# Tuning a nanobody against a helix-turn-helix regulator

The nanobody covered a mostly helical surface of a Bacillaceae helix-turn-helix transcriptional regulator, where nonpolar side chains lie among amides and acids. All structures and changes in binding described here came from computation, not experiment.

Target sequence, possibly a single domain: MDKQIDKQLIRVIKAVNNMPQSQFSEIVNISRSLLEKIEAGIMPVTENTALKIRNVFDLDAEKTEHVKRTIELLDLEKRMYQTRKINR

Starting nanobody: DVQLQESGGGLVQAGGSLRLSCAASGSISGANMTGWWRQAPGKEREFVARIMDADNTRLADSVKGRFTISIDSAENTLALQMNRLKPEDTAVYYCFAIKGKLYWGQGTQVTVSS

Structure prediction before any mutation:
Amino acid sequence: MDKQIDKQLIRVIKAVNNMPQSQFSEIVNISRSLLEKIEAGIMPVTENTALKIRNVFDLDAEKTEHVKRTIELLDLEKRMYQTRKINR
Amino acid sequence: DVQLQESGGGLVQAGGSLRLSCAASGSISGANMTGWWRQAPGKEREFVARIMDADNTRLADSVKGRFTISIDSAENTLALQMNRLKPEDTAVYYCFAIKGKLYWGQGTQVTVSS
Repeated sequence: MDKQIDKQLIRVIKAVNNMPQSQFSEIVNISRSLLEKIEAGIMPVTENTALKIRNVFDLDAEKTEHVKRTIELLDLEKRMYQTRKINR
Repeated sequence: DVQLQESGGGLVQAGGSLRLSCAASGSISGANMTGWWRQAPGKEREFVARIMDADNTRLADSVKGRFTISIDSAENTLALQMNRLKPEDTAVYYCFAIKGKLYWGQGTQVTVSS
């Protein structure tokens, strides 16, 4: 079961909270350069970085899974909207 | 869901002190992180300080040694003690809390005269 914090989860957290990279990195206590590399897919989210994010946003395994499910549902909803728009 | 209310702002002479407070609807101690950002006219919002617990605090370099962040457990409020204030500390100070998501207060004006 994949309960790891990844770049997509970080993007959702930032979007939901209206946090630019500079604000997120300060709040989580990681460098802005590291955050940029993570979001670009160049660097993985290490366990140390994941722990910092989990502690700030209270993201245990259950909450992480819930957020990932929400991402999947939003992506599905977006595709359904795109299909409806094209067919009209 | 969480409402934050700052207090304690005002006008003070350089070298003076102010103590800002932030109260939350419900318990402030239930938040994962609380803290302060500030915004001076014409500038981007700037990090000031945050606290997760008494042993896990962080202050911006520009305020280290002058400001102290704490949670007042007796009053269940977040506090920012600001000492040796300088004109460059003039800004609107915003309380924030993270409890599942990020919440902001309305801000309180701090004005430091020379």

Residues are numbered sequentially along each chain, without an antibody numbering scheme. Substitutions always belong to the binder. Each mutant was built on and compared with the reference, the best design up to that point.

## CDR3 and CDR2 across the helical face

The first mutant was I98Y/L102H. In CDR3, I98 had packed against target I27, V56 and F57, while L102 lay against target N17 and M19 and hydrogen-bonded to N17 through its backbone. Modelled with the target, the mutant appeared to be a weaker binder. No reliable pose emerged, but polar rings may have been poor replacements for aliphatic side chains.

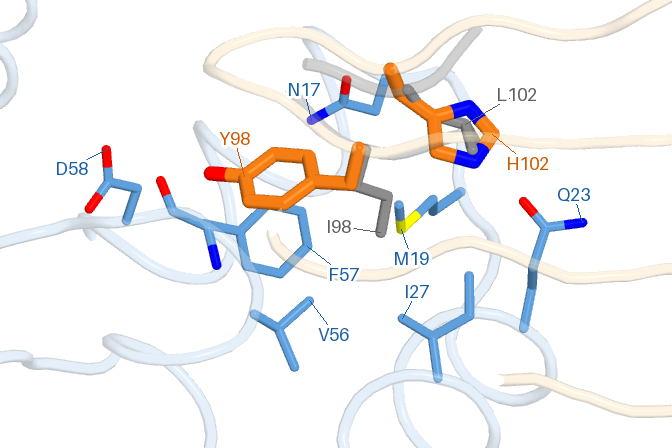
I98Y/L102H overlaid on the reference pose near target N17, M19, I27, V56 and F57, with old side chains gray, new ones orange and target residues blue. In every panel, a dashed line is a polar contact in that particular model; the text goes by what most predictions agree on, which may be fewer bonds.

R50H/L102E changed the same leucine along with R50 in CDR2, which only grazed target I27 and N29. The prediction was a probable impairment. The binder could not be placed with confidence. A charge beside target M19 might have been costly, although R50H could also have contributed.

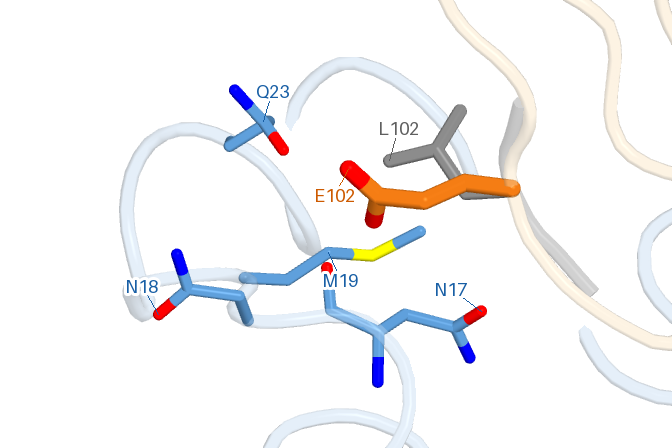
L102E overlaid on the reference pose, with target N17, M19 and Q23.

R58E/I98R altered the nonpolar I98 and CDR2's R58, which had formed a salt bridge with target E26, hydrogen-bonded to its backbone and touched target N29. In predicted binding, the advantage went to the reference. The pose was uncertain, and either substitution could explain the loss: one would set acid against acid, the other a charge against a hydrophobic patch.

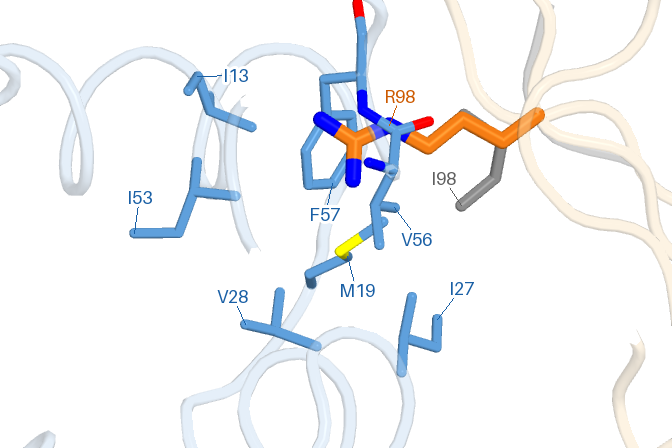
I98R overlaid on the reference pose, with target I27, V56 and F57.

R58F/L102I replaced the arginine paired with target E26 and the leucine beside target M19. The modelled mutant seemed to bind less well and had no dependable pose. Phenylalanine cannot form a salt bridge, and isoleucine branches closer to the backbone than leucine, but their effects could not be separated.

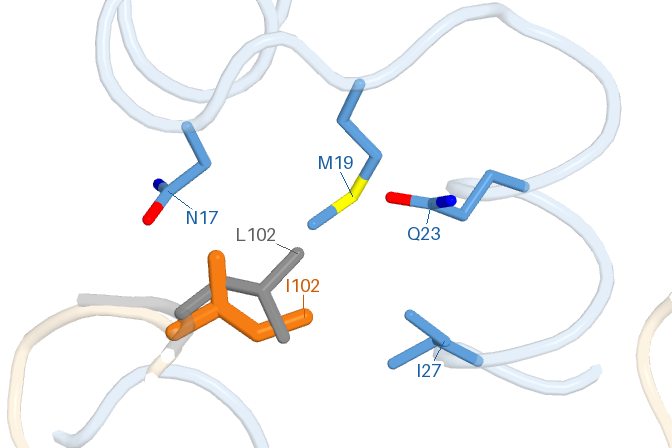
L102I with target N17, M19, Q23 and I27.

M52I/L102F combined another replacement of that leucine with a change to CDR2's M52, which had rested on target N55. A loss of binding was the computed result. The complex was too uncertain to inspect, though both new side chains are less adaptable in shape than the old ones and may have fitted poorly.

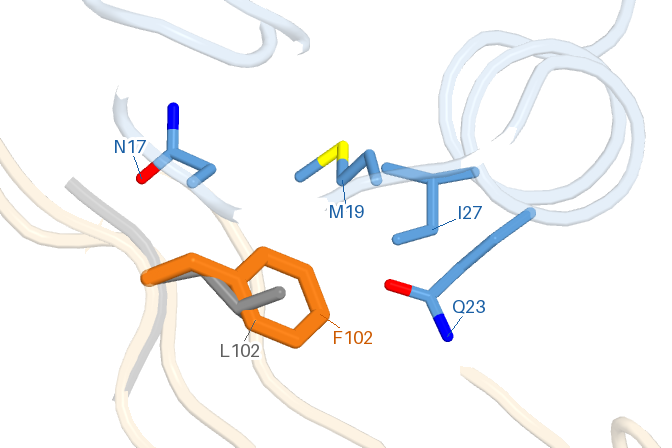
L102F overlaid on the reference pose, with target N17, M19, Q23 and I27.

L102G, made alone, removed the side chain that lay against target N17 and M19. Predicted binding favored the reference, and no convincing pose was found. Glycine can still make backbone hydrogen bonds, so the likelier costs were lost packing and a looser loop. The starting design remained the reference.

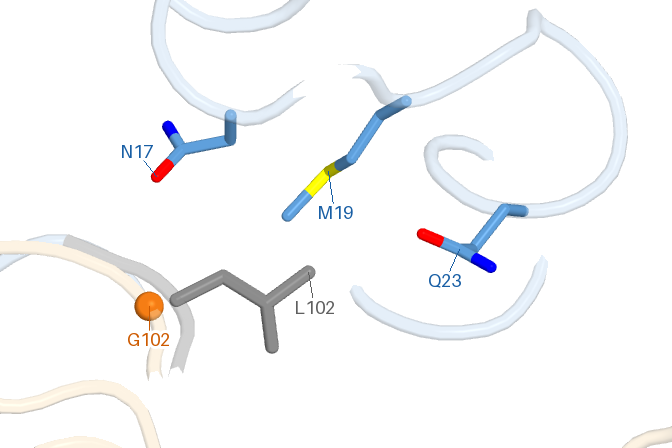
L102G overlaid on the reference pose, with target N17, M19 and Q23.

## CDR1 and CDR2 near target N55

In N32K/T57I, the CDR1 residue N32 had hydrogen-bonded to the backbone of target N55 and touched target V56 and D58. T57 in CDR2 had no consistent contact. The mutant was modelled as a stronger binder and became the reference.

K32 kept those contacts, packed against target N55 and formed a salt bridge with target D58, while I57 made no lasting contact. Elsewhere, binder R50 took over from R58 in hydrogen-bonding to the backbone of target E26, and binder F96 settled against target I27. Lysine's reach and charge plausibly helped, but neither substitution was tested alone.

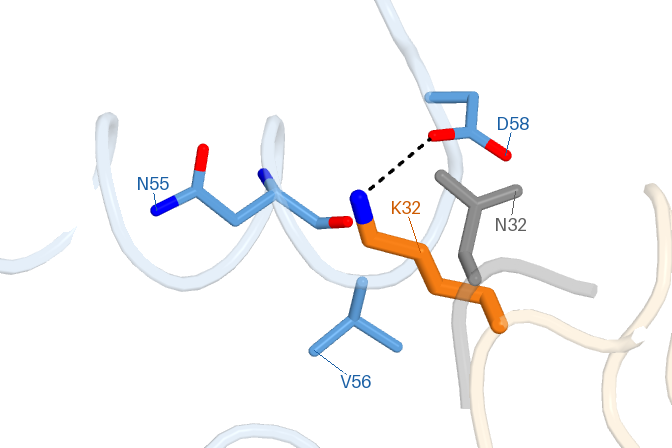
N32K with target N55, V56 and D58.

## The surface around target I27 and E26

I98M changed only the isoleucine seated against target I27, V56 and F57. The computed verdict was a large impairment, with no trustworthy pose. Methionine is also nonpolar, so this site probably depended on isoleucine's compact, branched shape as well as its hydrophobicity.

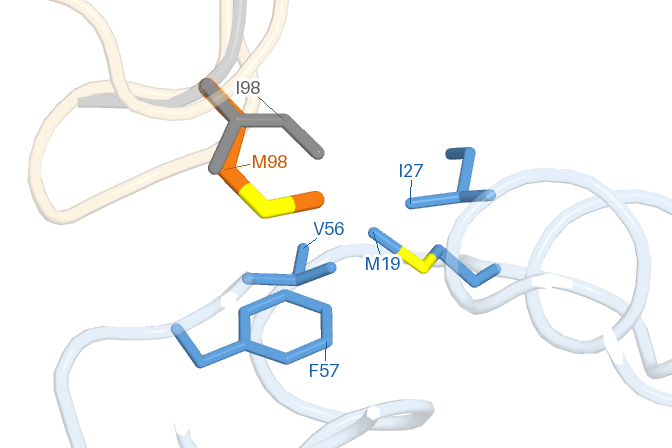
I98M overlaid on the reference pose, with target M19, I27, V56 and F57.

R58Y/I98M paired that substitution with replacement of the arginine bridging to target E26. The reference held a wide advantage in predicted binding, and the mutant's placement was unresolved. Since I98M alone had done comparable damage, this said little about tyrosine.

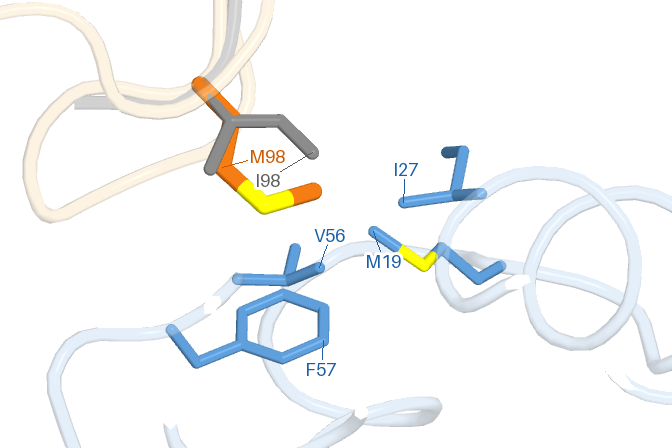
I98M from the double mutant, overlaid on the reference pose, with target M19, I27, V56 and F57.

R58Y/F96T replaced the same arginine and CDR3's F96, which now packed against target I27. In the model, this was seemingly a much weaker binder, again without a clear pose. Losing the charge pair, the aromatic packing or both could have been responsible.

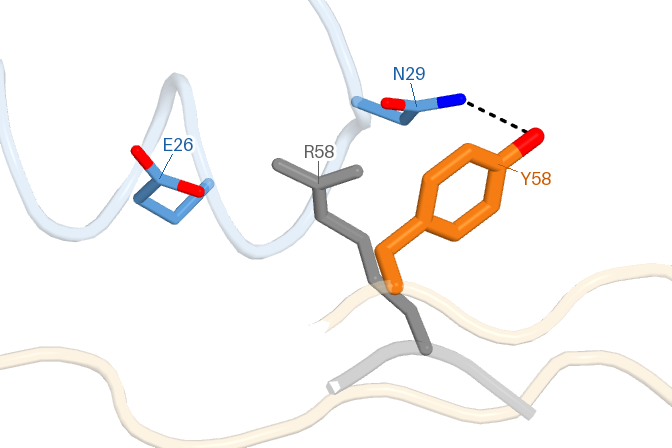
R58Y with target E26 and N29.

## The edges of CDR1 and CDR3

T34I changed a CDR1 residue with no persistent target contact. The prediction was a probable improvement, and the mutant became the reference. I34 made no steady contact either. Binder K32 lost its salt bridge, R50 its hydrogen bond and F96 its packing, so the contacts did not explain the gain. Isoleucine may have supported the loop from within.

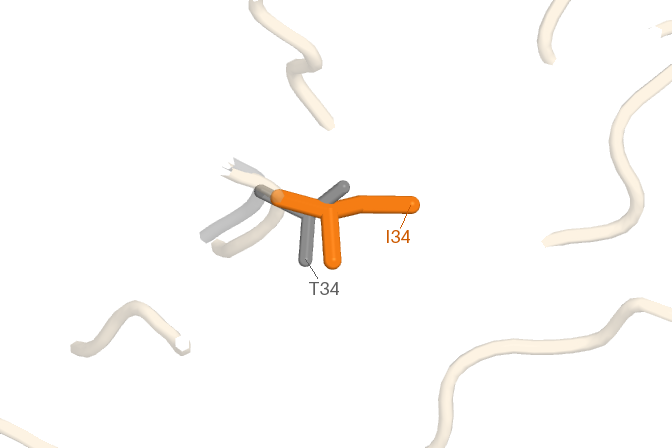
T34I, with no target residue close enough to draw.

S29L altered another CDR1 residue that had no regular contact with the target. Predicted binding was about tied, and the reference was kept. Leucine found no stable partner, which probably explained the indifference.

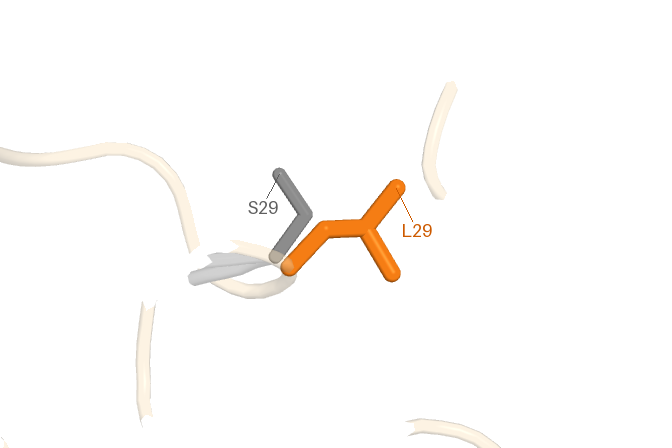
S29L, with no target residue near enough to show.

G100D added an acid to CDR3, where glycine had only brushed target F57. The modelled mutant appeared to bind more weakly. It adopted a different pose, with a backbone hydrogen bond linking D100 and target Q23. The original arrangement may have needed glycine's small size or flexibility.

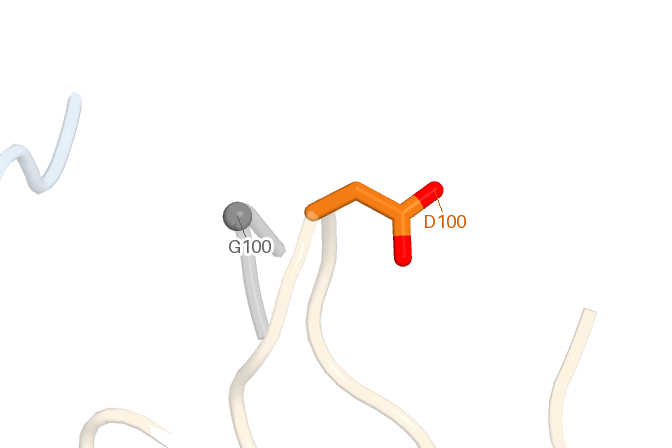
G100D with the old binder overlaid on the new pose and no target residue close enough to draw.

K32Y/D53G replaced K32, which hydrogen-bonded to target N55 and packed against N55 and V56, and CDR2's D53, which barely reached that asparagine. A severe loss of binding was predicted. No firm pose was available, but tyrosine may have failed to reproduce lysine's contacts, or glycine may have loosened CDR2.

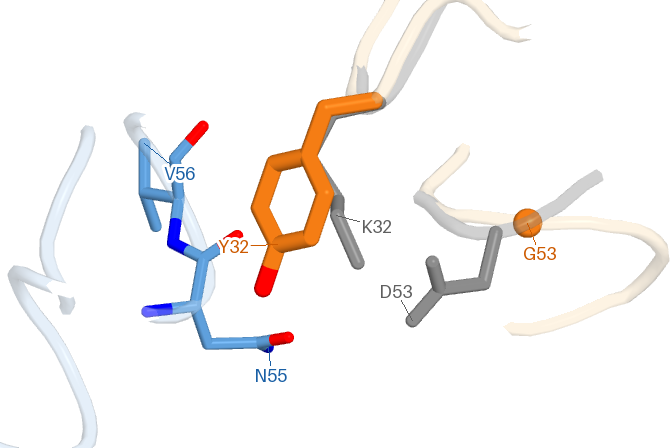
K32Y/D53G overlaid on the reference pose, with target N55 and V56.

K32G/G100N removed the same lysine and enlarged the glycine next to target F57. Computed binding strongly favored the reference, and the mutant could not be positioned reliably. Lost contacts with target N55 and crowding in CDR3 were both plausible causes.

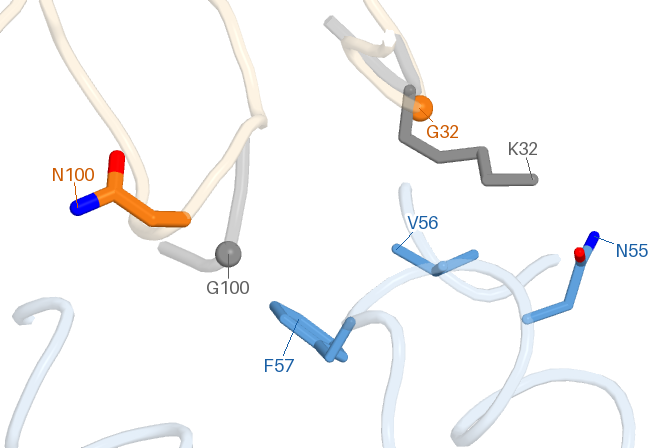
K32G/G100N overlaid on the reference pose, with target N55, V56 and F57.

A31L/K101L changed A31 in CDR1, which had no sustained contact, and K101 in CDR3, which skimmed target N17. The mutant was modelled as a stronger binder and became the reference. L31 had no steady partner, and L101 only lightly touched target V16 and N17. A nonpolar residue may have suited the area near V16, but such faint contacts could not explain the gain or assign it to either substitution.

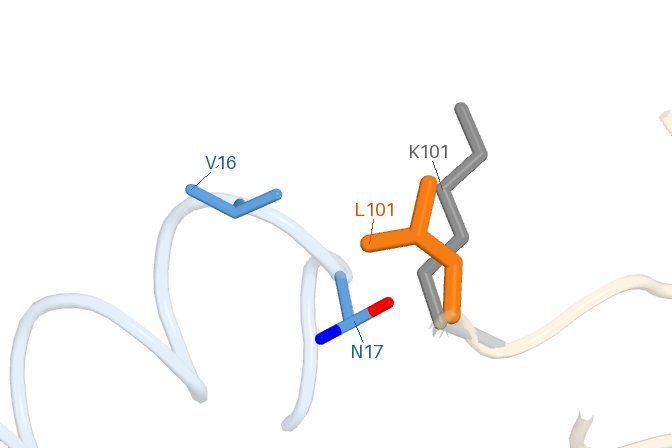
K101L with target V16 and N17.

## The assembled interface

The best design overall carried A31L/N32K/T34I/T57I/K101L. It was predicted to bind far better than the starting nanobody, and its modelled interface was moderately confident.

Final nanobody: DVQLQESGGGLVQAGGSLRLSCAASGSISGLKMIGWWRQAPGKEREFVARIMDADNIRLADSVKGRFTISIDSAENTLALQMNRLKPEDTAVYYCFAIKGLLYWGQGTQVTVSS

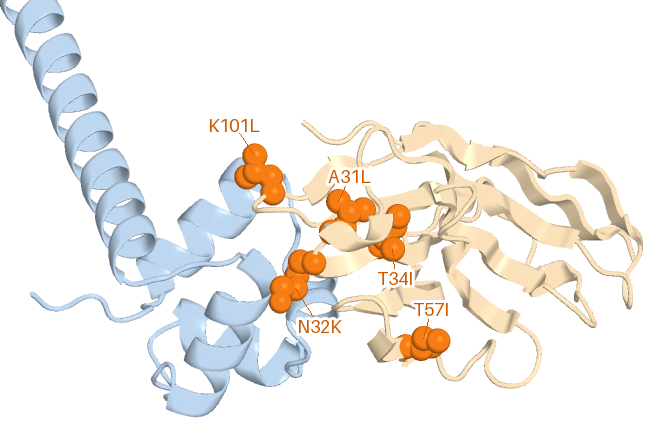
The final complex, with the target pale blue, the binder pale orange and side chains that differ from the start as orange spheres.

The predictions favored nonpolar cover for target I27 and V56, supplied by binder M33 and the branched I98. They also favored leucine at binder position 102, which packed against target N17, M19 and I27 and kept the backbone hydrogen bond to N17. The framework aromatics W37, F47 and W104 covered target Q23 and E26, though they were never varied.

Around this center, the favored designs had long, basic side chains able to donate hydrogen bonds. Binder K32 bonded to target N55, while binder R58 paired with target E26 and bonded to N29. Neither position was changed alone, so these preferences are less certain. Away from the main contacts, the predictions favored isoleucine at binder position 34, and I57, L31 and L101 as parts of their double mutants.

The clearest changes to avoid, according to the models, were methionine at binder position 98, glycine at 102 and aspartate at 100. Every other mutant that replaced I98, L102, R58 or K32 was also predicted to bind more weakly, even when the replacement was chemically similar.